# Nanobody variants against a Salibacterium salarium protein

The target was the pyridoxamine 5'-phosphate oxidase N-terminal domain-containing protein of Salibacterium salarium.

Target sequence: MANKIETSLSNELLTLLRQERYVSLSTVDHETDAPSVSAISWLYALDQDTIRFSVESRSSILDNLKKNDNLVITFIGNGSTYAISGRGVILSEEIENMPIKLALIECSVDEVKDIMFYGARMIREPEFEKMYDAEAAVKLDNQVMDAMKRASSG

Starting nanobody, numbered sequentially along the chain: QVQLVESGGGLVQAGGSLRLSCGASGTDDSIFMTGWYRQASGKQRELVASIIGDTLTNYADSVKGRFTISRDNAKNTVYLQMNSLKPEDTAVYYCKAAVFHDDPVYQYWGQGTQVTVSS

Predicted structure:
Amino acid sequence: MANKIETSLSNELLTLLRQERYVSLSTVDHETDAPSVSAISWLYALDQDTIRFSVESRSSILDNLKKNDNLVITFIGNGSTYAISGRGVILSEEIENMPIKLALIECSVDEVKDIMFYGARMIREPEFEKMYDAEAAVKLDNQVMDAMKRASSG
Amino acid sequence: QVQLVESGGGLVQAGGSLRLSCGASGTDDSIFMTGWYRQASGKQRELVASIIGDTLTNYADSVKGRFTISRDNAKNTVYLQMNSLKPEDTAVYYCKAAVFHDDPVYQYWGQGTQVTVSS
């Protein structure tokens, strides 16, 4: 399979990234300049060029992005593995009217790559569950997703 | 490291009230969820009530309308107000906190406080 490089999300990837899912987020560690990787799930693609995500307001991801706005979102879906390179802007360090202190980041998509290794396809996607109160988790997830969809662009 | 200290358990007659407290110490980090769980003799531990932050609450069906969970941010304390207590509410009550730490979320438990409701 040839490495296919696009500058925006395909319609298929846009659809996949419009529901909560497990992704890996790579940023540059603000102290060491080394790769920093975190798993996140509060992520939503607004359109083919714009992805939003939320993290806790004290997360080191914010410090990383303040120093170096480059990031990579990696996920498994659509029979493959993808990497989305972009630049993150902190729209808010604390989203208003949330039950917890969450930051909102907007990522401008620069590059979308299919990074699957040669001769293979993904036949299952990862699944996860919240380990705290499941009903409370659904309520919180809905509030976070709604906030990401409704926030004004910076 | 977070330490949770429960208080307010005891013996009460049916129809009475108790207020449990869960004080957190050892961190000024964001506790994003606090929950009260209970375990009656011979049963599995079950969720009673939870609060995310200080506003998003959830309750087990068996306690809705009788129990209220709340948070006092100034004291870093979560309360469970238990009204109209029934013998079926007799259990050891445990406080649980989930704390953000650059993903993953860490979870901490208290040692438990006994609640006994006599008929």
């Amino acid at each position: 399979m040839a490495n296919k490089i696009e500058t925006s999300l395909s319609n298929e990837l846009l659809t996949l990234l419009r529901q909560e899912r497990y992704v890996s987020l790579s940023t540059v560690d603000h102290e060491t300049d080394a790769p920093s990787v975190s798993a996140i799930s509060w992520l939503y693609a607004l359109d083919q060029d714009t992805i939003r995500f939320s993290v806790e307001s004290r997360s080191s991801i914010l410090d990383n992005l303040k120093k170096n706005d480059n990031l990579v979102i990696t996920f498994i879906g659509n029979g493959s593995t993808y990497a989305i390179s972009g630049r993150g802007v902190i729209l808010s360090e604390e989203i208003e009217n949330m039950p917890i202190k969450l930051a909102l980041i907007e990522c401008s998509v620069d590059e979308v790559k299919d990074i699957m290794f040669y001769g293979a396809r993904m036949i299952r996607e990862p699944e996860f569950e919240k380990m705290y109160d499941a009903e409370a988790a659904v309520k919180l997830d809905n509030q976070v997703m709604d906030a990401m969809k409704r926030a004004s662009s910076g | 490291q977070v330490q949770l200290v429960e208080s307010g358990g005891g013996l009460v007659q049916a129809g009475g009230s108790l207020r449990l407290s869960c004080g957190a110490s050892g961190t000024d980090d964001s506790i994003f969820m606090t929950g009260w769980y209970r375990q009656a003799s011979g049963k599995q531990r079950e969720l009673v009530a939870s609060i995310i932050g200080d506003t998003l609450t959830n309750y087990a069906d068996s306690v809705k309308g009788r129990f209220t969970i709340s948070r006092d941010n100034a004291k870093n304390t979560v309360y469970l107000q238990m009204n109209s207590l029934k013998p079926e509410d007799t259990a050891v009550y445990y406080c649980k906190a989930a704390v953000f730490h650059d993903d993953p979320v860490y979870q901490y438990w208290g040692q438990g406080t006994q609640v006994t409701v006599s008929s």

Nothing here was measured: all structures and effects on binding are predictions.

## G53S/D54E/L56I

With G53S/D54E/L56I, predicted binding deteriorated sharply relative to the starting design, the initial reference. In the binder's CDR2, G53 had grazed target P99 and I100, D54 had grazed P99, and L56 had rested against P99, A136, K139 and L140. The variant could not be placed reliably on the target, and no single swap could be blamed.

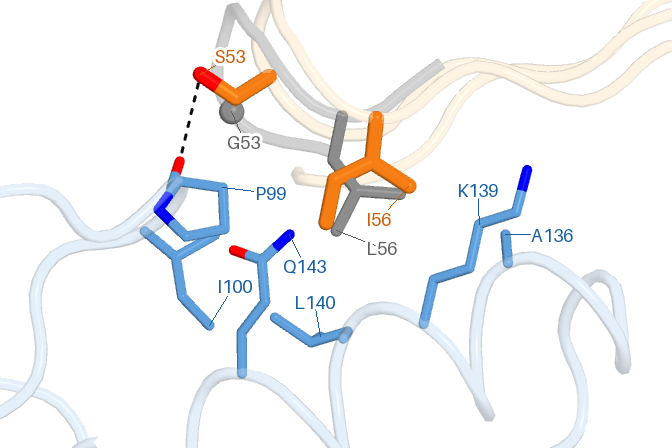
L56I and G53S near target P99, I100, A136, K139 and L140, with old side chains gray, new ones orange and target residues blue. Here and below, any dashes link polar atoms that lie close in one sampled model; the text counts only contacts that most of the models share.

## F100W

When F100W was applied to the binder, computed binding went up. This CDR3 position lay against target E56 and I100 with either ring. The partners being unchanged, the larger indole perhaps covered the same surface more fully. The variant became the reference.

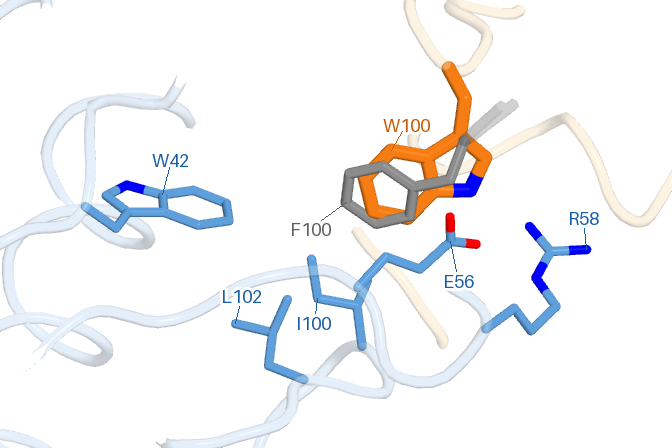
F100W with target W42, E56, R58 and I100.

## F32V/S50P/D54N

F32V/S50P/D54N was expected to lower affinity greatly. Binder F32, in CDR1, had leaned on target I100 and Y132, S50 in CDR2 had hydrogen-bonded to D133, and D54 had only brushed P99. No dependable complex emerged. Losing the aromatic ring or the hydroxyl could have mattered, as could proline's constraint on the backbone.

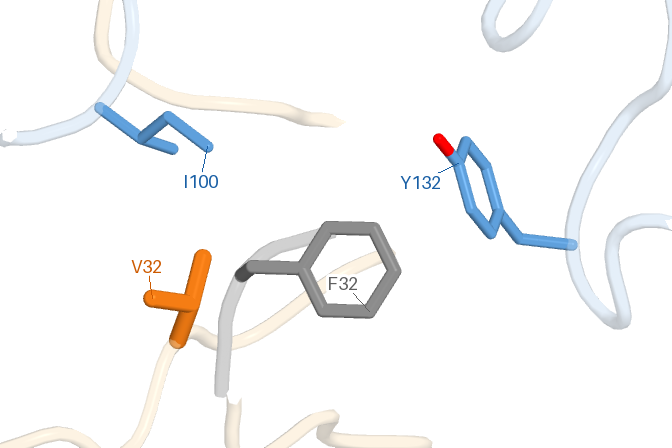
F32V with target I100 and Y132.

## D29H/G53F/L56I

With D29H/G53F/L56I in place, the target was predicted to be held far more weakly. In the reference, binder D29 in CDR1 only skimmed target R58, G53 lay at the edge of P99 and I100, and L56 met P99, K139 and L140. The variant's position was uncertain. A phenyl ring might have crowded the space beside the glycine, but that swap was not isolated.

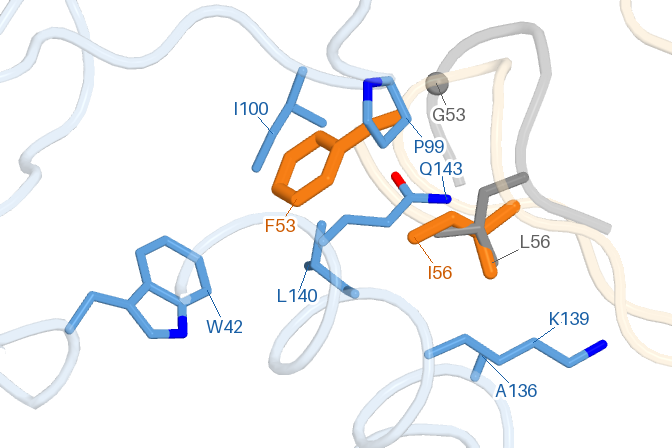
L56I and G53F, laid onto the earlier design's pose, near target P99, I100, K139 and L140.

## S50N

For S50N, modelled binding deteriorated relative to the reference. The binder's serine had sat against target D133 and hydrogen-bonded to it, whereas asparagine made only glancing contact with D133 and A136. An amide can also donate a hydrogen bond, but its length and geometry apparently did not suit this carboxylate.

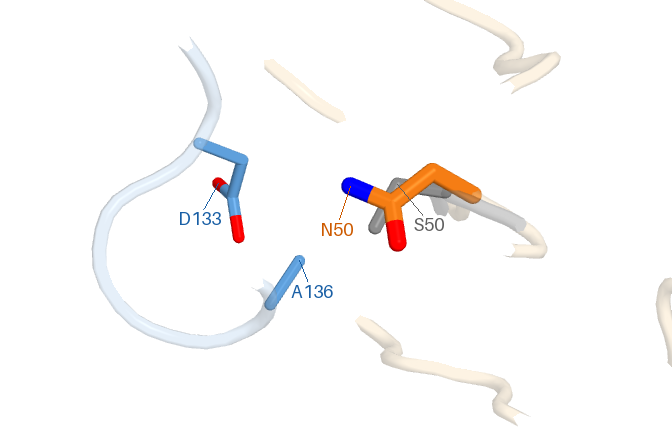
S50N with target D133 and A136.

## S50G

When S50G was applied, predicted binding fell steeply. Glycine removed the binder side chain that had bonded to target D133, and the variant found no convincing placement. Together with S50N, this suggested a need for a short, well-aimed hydroxyl, although added backbone flexibility may also have contributed.

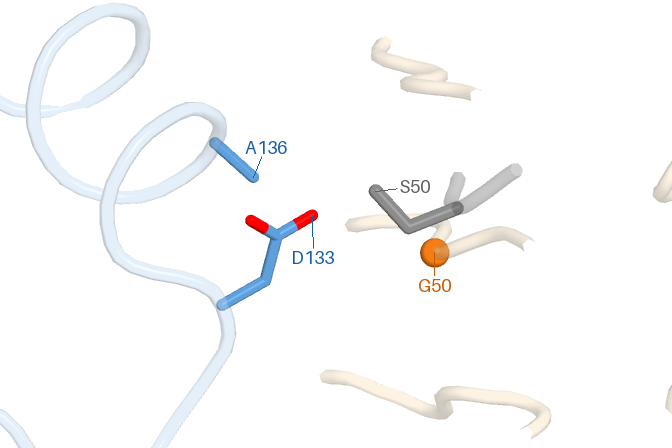
S50G with target D133 and A136.

## D29F

D29F in the binder was expected to lower affinity. Aspartate and phenylalanine both made only marginal contact with target R58, so the contacts did not explain the result. The aspartate had formed a salt bridge with R58 in the starting design, and some attraction between the charges may have persisted in the reference.

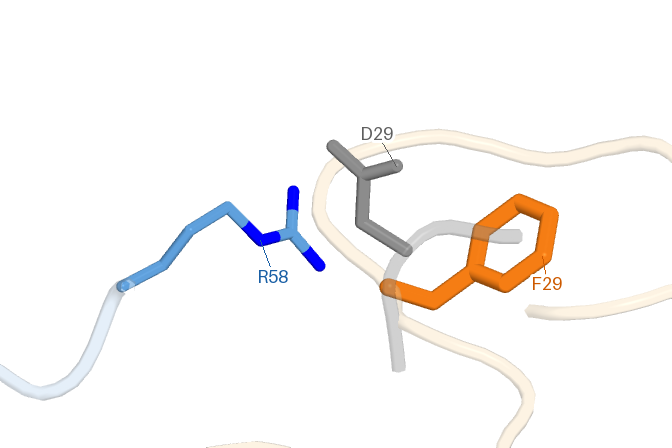
D29F near target R58, with the old binder laid onto the new pose.

## I52A

Once I52A was introduced, the target was predicted to be held more weakly. Binder I52, in CDR2, had nestled against target Y132, A136 and L140, while alanine merely brushed P99 and I100. Binder N58 also lost a hydrogen bond to K139. Binder M33 gained contact with A136 and K96 a hydrogen bond to the M131 backbone, but these apparently could not replace the isoleucine's nonpolar bulk.

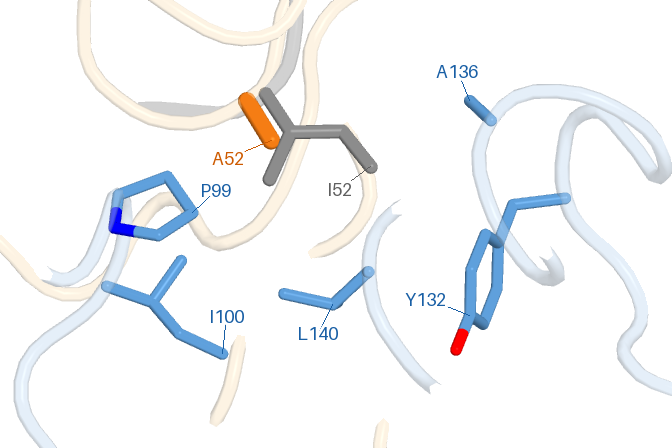
I52A with target P99, I100, Y132, A136 and L140.

## L56S

For L56S, computed binding deteriorated severely. The binder's leucine had covered target P99, K139 and L140, where a proline ring, a lysine's hydrocarbon stem and a leucine offered a largely nonpolar surface. The serine variant had no trustworthy bound arrangement, plausibly because so small and polar a residue could not cover that patch.

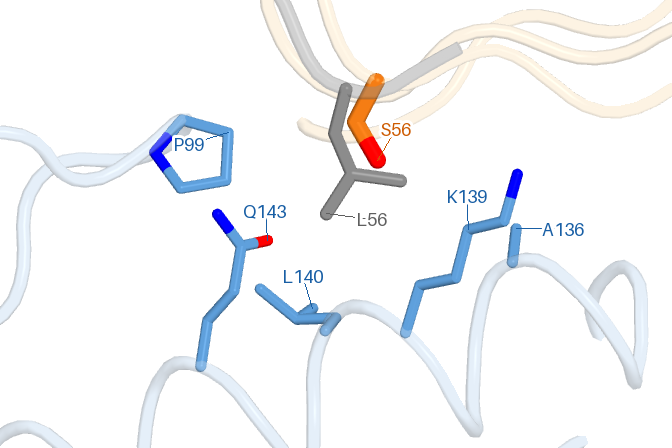
L56S with target P99, A136, K139 and L140.

## M33A/G53M/W100R

When M33A/G53M/W100R was applied, predicted binding dropped a long way. Binder M33, in CDR1, had lain against target Y132, G53 had skirted P99 and I100, and W100 had covered E56 and I100. The complex could not be modelled with confidence. The swaps trimmed a nonpolar side chain, added bulk at the glycine and traded a ring for a charge, and any of them might have been responsible.

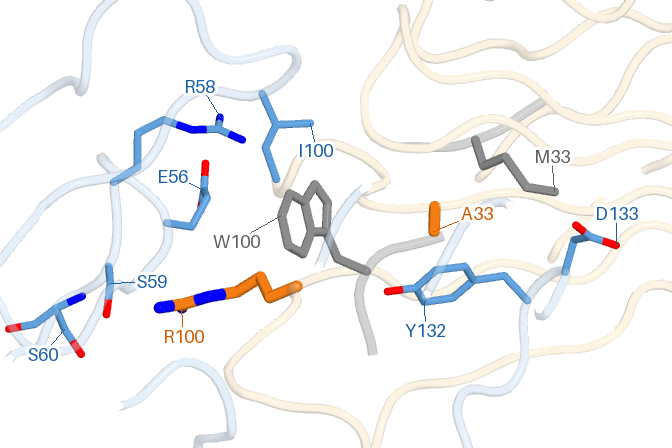
W100R and M33A near target E56, R58, I100 and Y132.

## L56V

L56V in the binder was expected to reduce affinity. Valine kept the leucine's contacts with target P99 and K139 but no longer reached L140, and binder N58 lost its hydrogen bond to K139. The decline was milder than with serine, suggesting that this position needed both nonpolar character and sufficient reach.

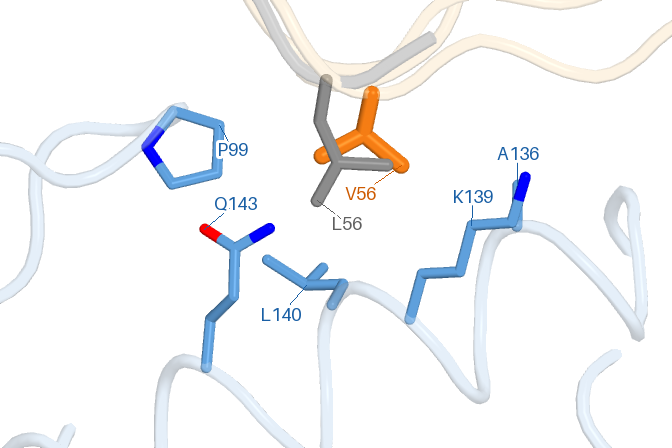
L56V with target P99, K139 and L140.

## I52R

With I52R, the target was predicted to be held much more weakly. The binder's isoleucine had fitted against target Y132, A136 and L140, and the arginine variant yielded no credible complex. A long, charged side chain was probably hard to accommodate there. Taken with I52A, this pointed to a medium-sized nonpolar residue.

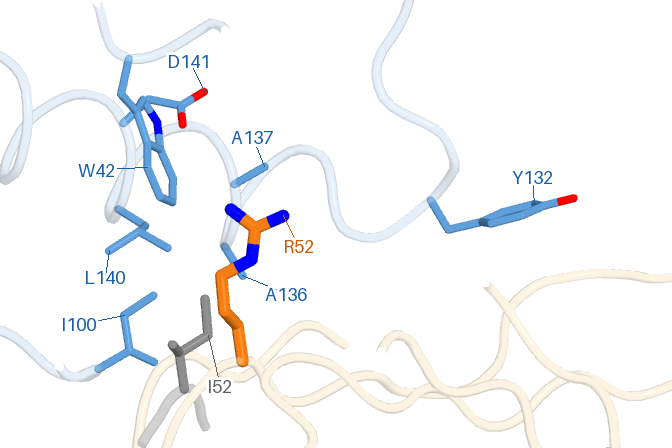
I52R with target W42, Y132, A136 and L140.

## D29N/S50P/G53Y

For D29N/S50P/G53Y, modelled binding deteriorated drastically. The binder gave up a negative charge near target R58, lost the hydroxyl that bonded to D133, and gained a large ring where glycine had skirted P99 and I100. Its placement was left unresolved. The loss at position 50 might have sufficed, given S50G, but the effects could not be separated.

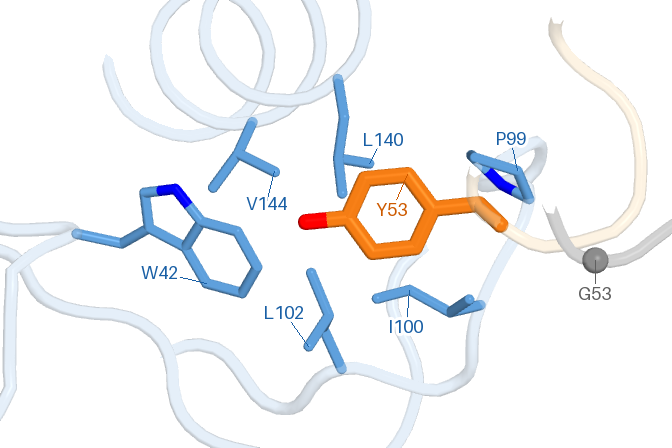
G53Y, laid onto the earlier design's pose, near target W42, P99, I100 and L140.

## A98L

When A98L was applied to the binder, predicted binding rose. The CDR3 alanine had made no consistent contact with the target, whereas leucine reached Y132. It probably buried more of an aromatic side chain that binder F32, M33 and I52 already bordered. This variant, carrying F100W and A98L, became the reference.

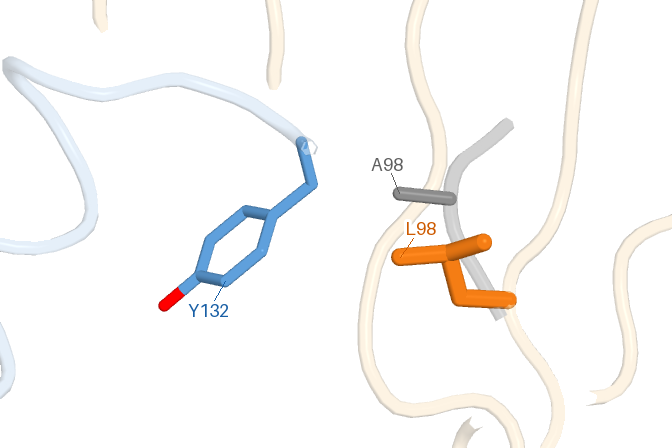
A98L with target Y132.

## S30R/M33V/S50T

S30R/M33V/S50T was expected to raise affinity. In the binder's CDR1, S30 had hydrogen-bonded to target R58, and arginine instead lay against it despite their like charges. V33 kept the methionine's contact with Y132. T50 preserved the hydrogen bond to D133 while also pressing against D133 and A136. Elsewhere, binder K96 gained a hydrogen bond to the M131 backbone, and W100 lost contact with target L102.

Threonine retained the hydroxyl that asparagine and glycine had lacked and added a methyl group, an appealing explanation that no single swap tested. All three swaps passed into the reference.

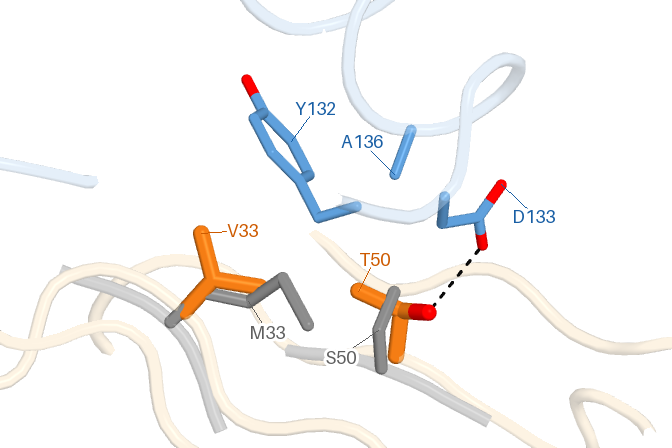
S50T and M33V with target Y132, D133 and A136.

## L56I/D103N/Q107E

With L56I/D103N/Q107E, the target was predicted to be held more tightly. Binder I56 matched the leucine's contacts with target P99, A136, K139 and L140. In CDR3, D103 had hydrogen-bonded to target S38, and asparagine bonded to both S38 and S59 while resting against S38 and I61. Position 107 stayed at the fringe of M131. Binder F32 and W100 both gained contact with target W42, and the D28 backbone bonded to R58, while binder N58 lost its bond to K139.

A neutral amide, able to donate and accept hydrogen bonds, may have suited the serines and I61 better than a carboxylate, though the credit could not be divided. The result also suggested that L56I had not by itself caused the earlier declines. This variant became the reference.

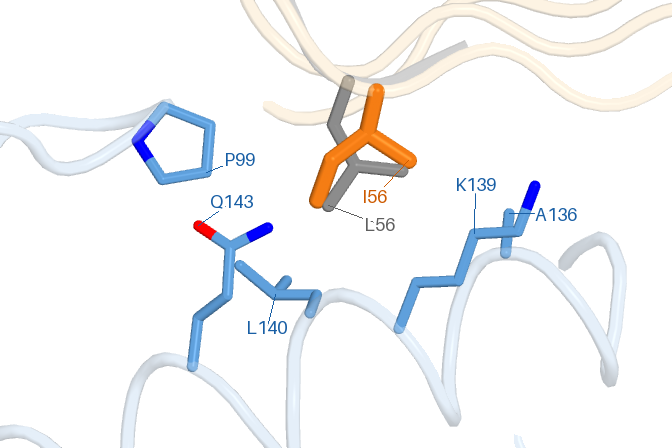
L56I with target P99, A136, K139 and L140.

## R30L/F32Y/T57S

For R30L/F32Y/T57S, computed binding deteriorated. In the reference, binder R30 formed a salt bridge with target E56, and leucine lost it while still touching R58. Binder F32 had met W42, I100, Y132 and L140, but tyrosine kept only I100, perhaps because its hydroxyl fitted poorly in that nonpolar cluster. S57 in CDR2 retained the backbone hydrogen bond to K139, and binder I56 gained contact with Q143. Either CDR1 swap could have explained the decline, and the reference stood.

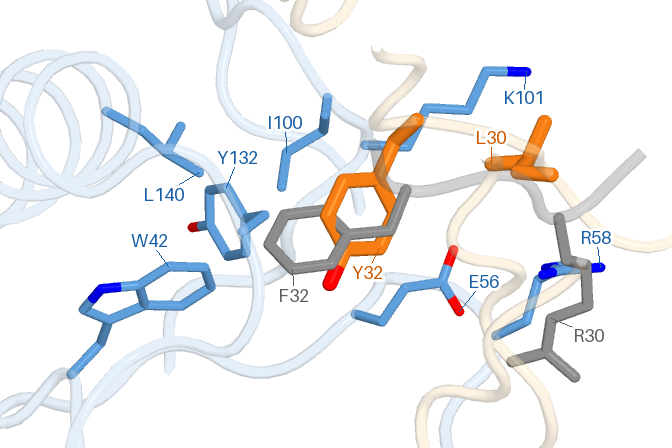
F32Y and R30L near target W42, E56, R58, I100, Y132 and L140.

## The resulting design

The best design overall carried S30R/M33V/S50T/L56I/A98L/F100W/D103N/Q107E. Its interface was modelled with confidence, and its predicted binding was far better than that of the starting nanobody.

Final sequence: QVQLVESGGGLVQAGGSLRLSCGASGTDDRIFVTGWYRQASGKQRELVATIIGDTITNYADSVKGRFTISRDNAKNTVYLQMNSLKPEDTAVYYCKALVWHDNPVYEYWGQGTQVTVSS

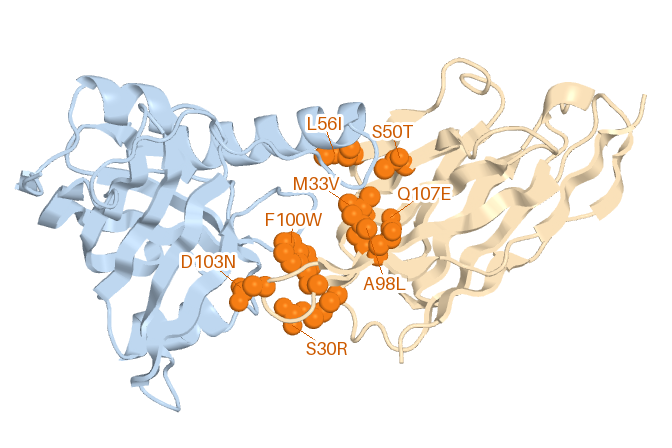
The whole final complex, with the target pale blue, the binder pale orange and side chains that differ from the start as orange spheres.

## What the target asked of a binder

The predictions favored nonpolar coverage of target W42, P99, I100, Y132, A136 and L140. The binder supplied it with F32, V33, I52, leucine or isoleucine at 56, L98 and W100. Single swaps supported leucine over alanine at 98 and tryptophan over phenylalanine at 100, and showed the predicted cost of shortening 52 or 56.

Around that surface, they favored well-placed polar groups, above all serine or threonine at binder position 50, facing target D133. In the final model, binder N58 also bonded to D133 and E135, K96 to the M131 backbone, D102 to S60, and N103 to S38 and S59. Binder R30 paired with target E56, and backbone bonds ran from D28 and D29 to R58 and from T57 to K139. Most of these were never varied alone.

The predictions argued against losing the hydroxyl at binder position 50, alanine or arginine at 52, serine or valine at 56, and phenylalanine at 29. Every variant that replaced F32 or G53 also fared worse, always alongside other swaps, so keeping both was the cautious choice.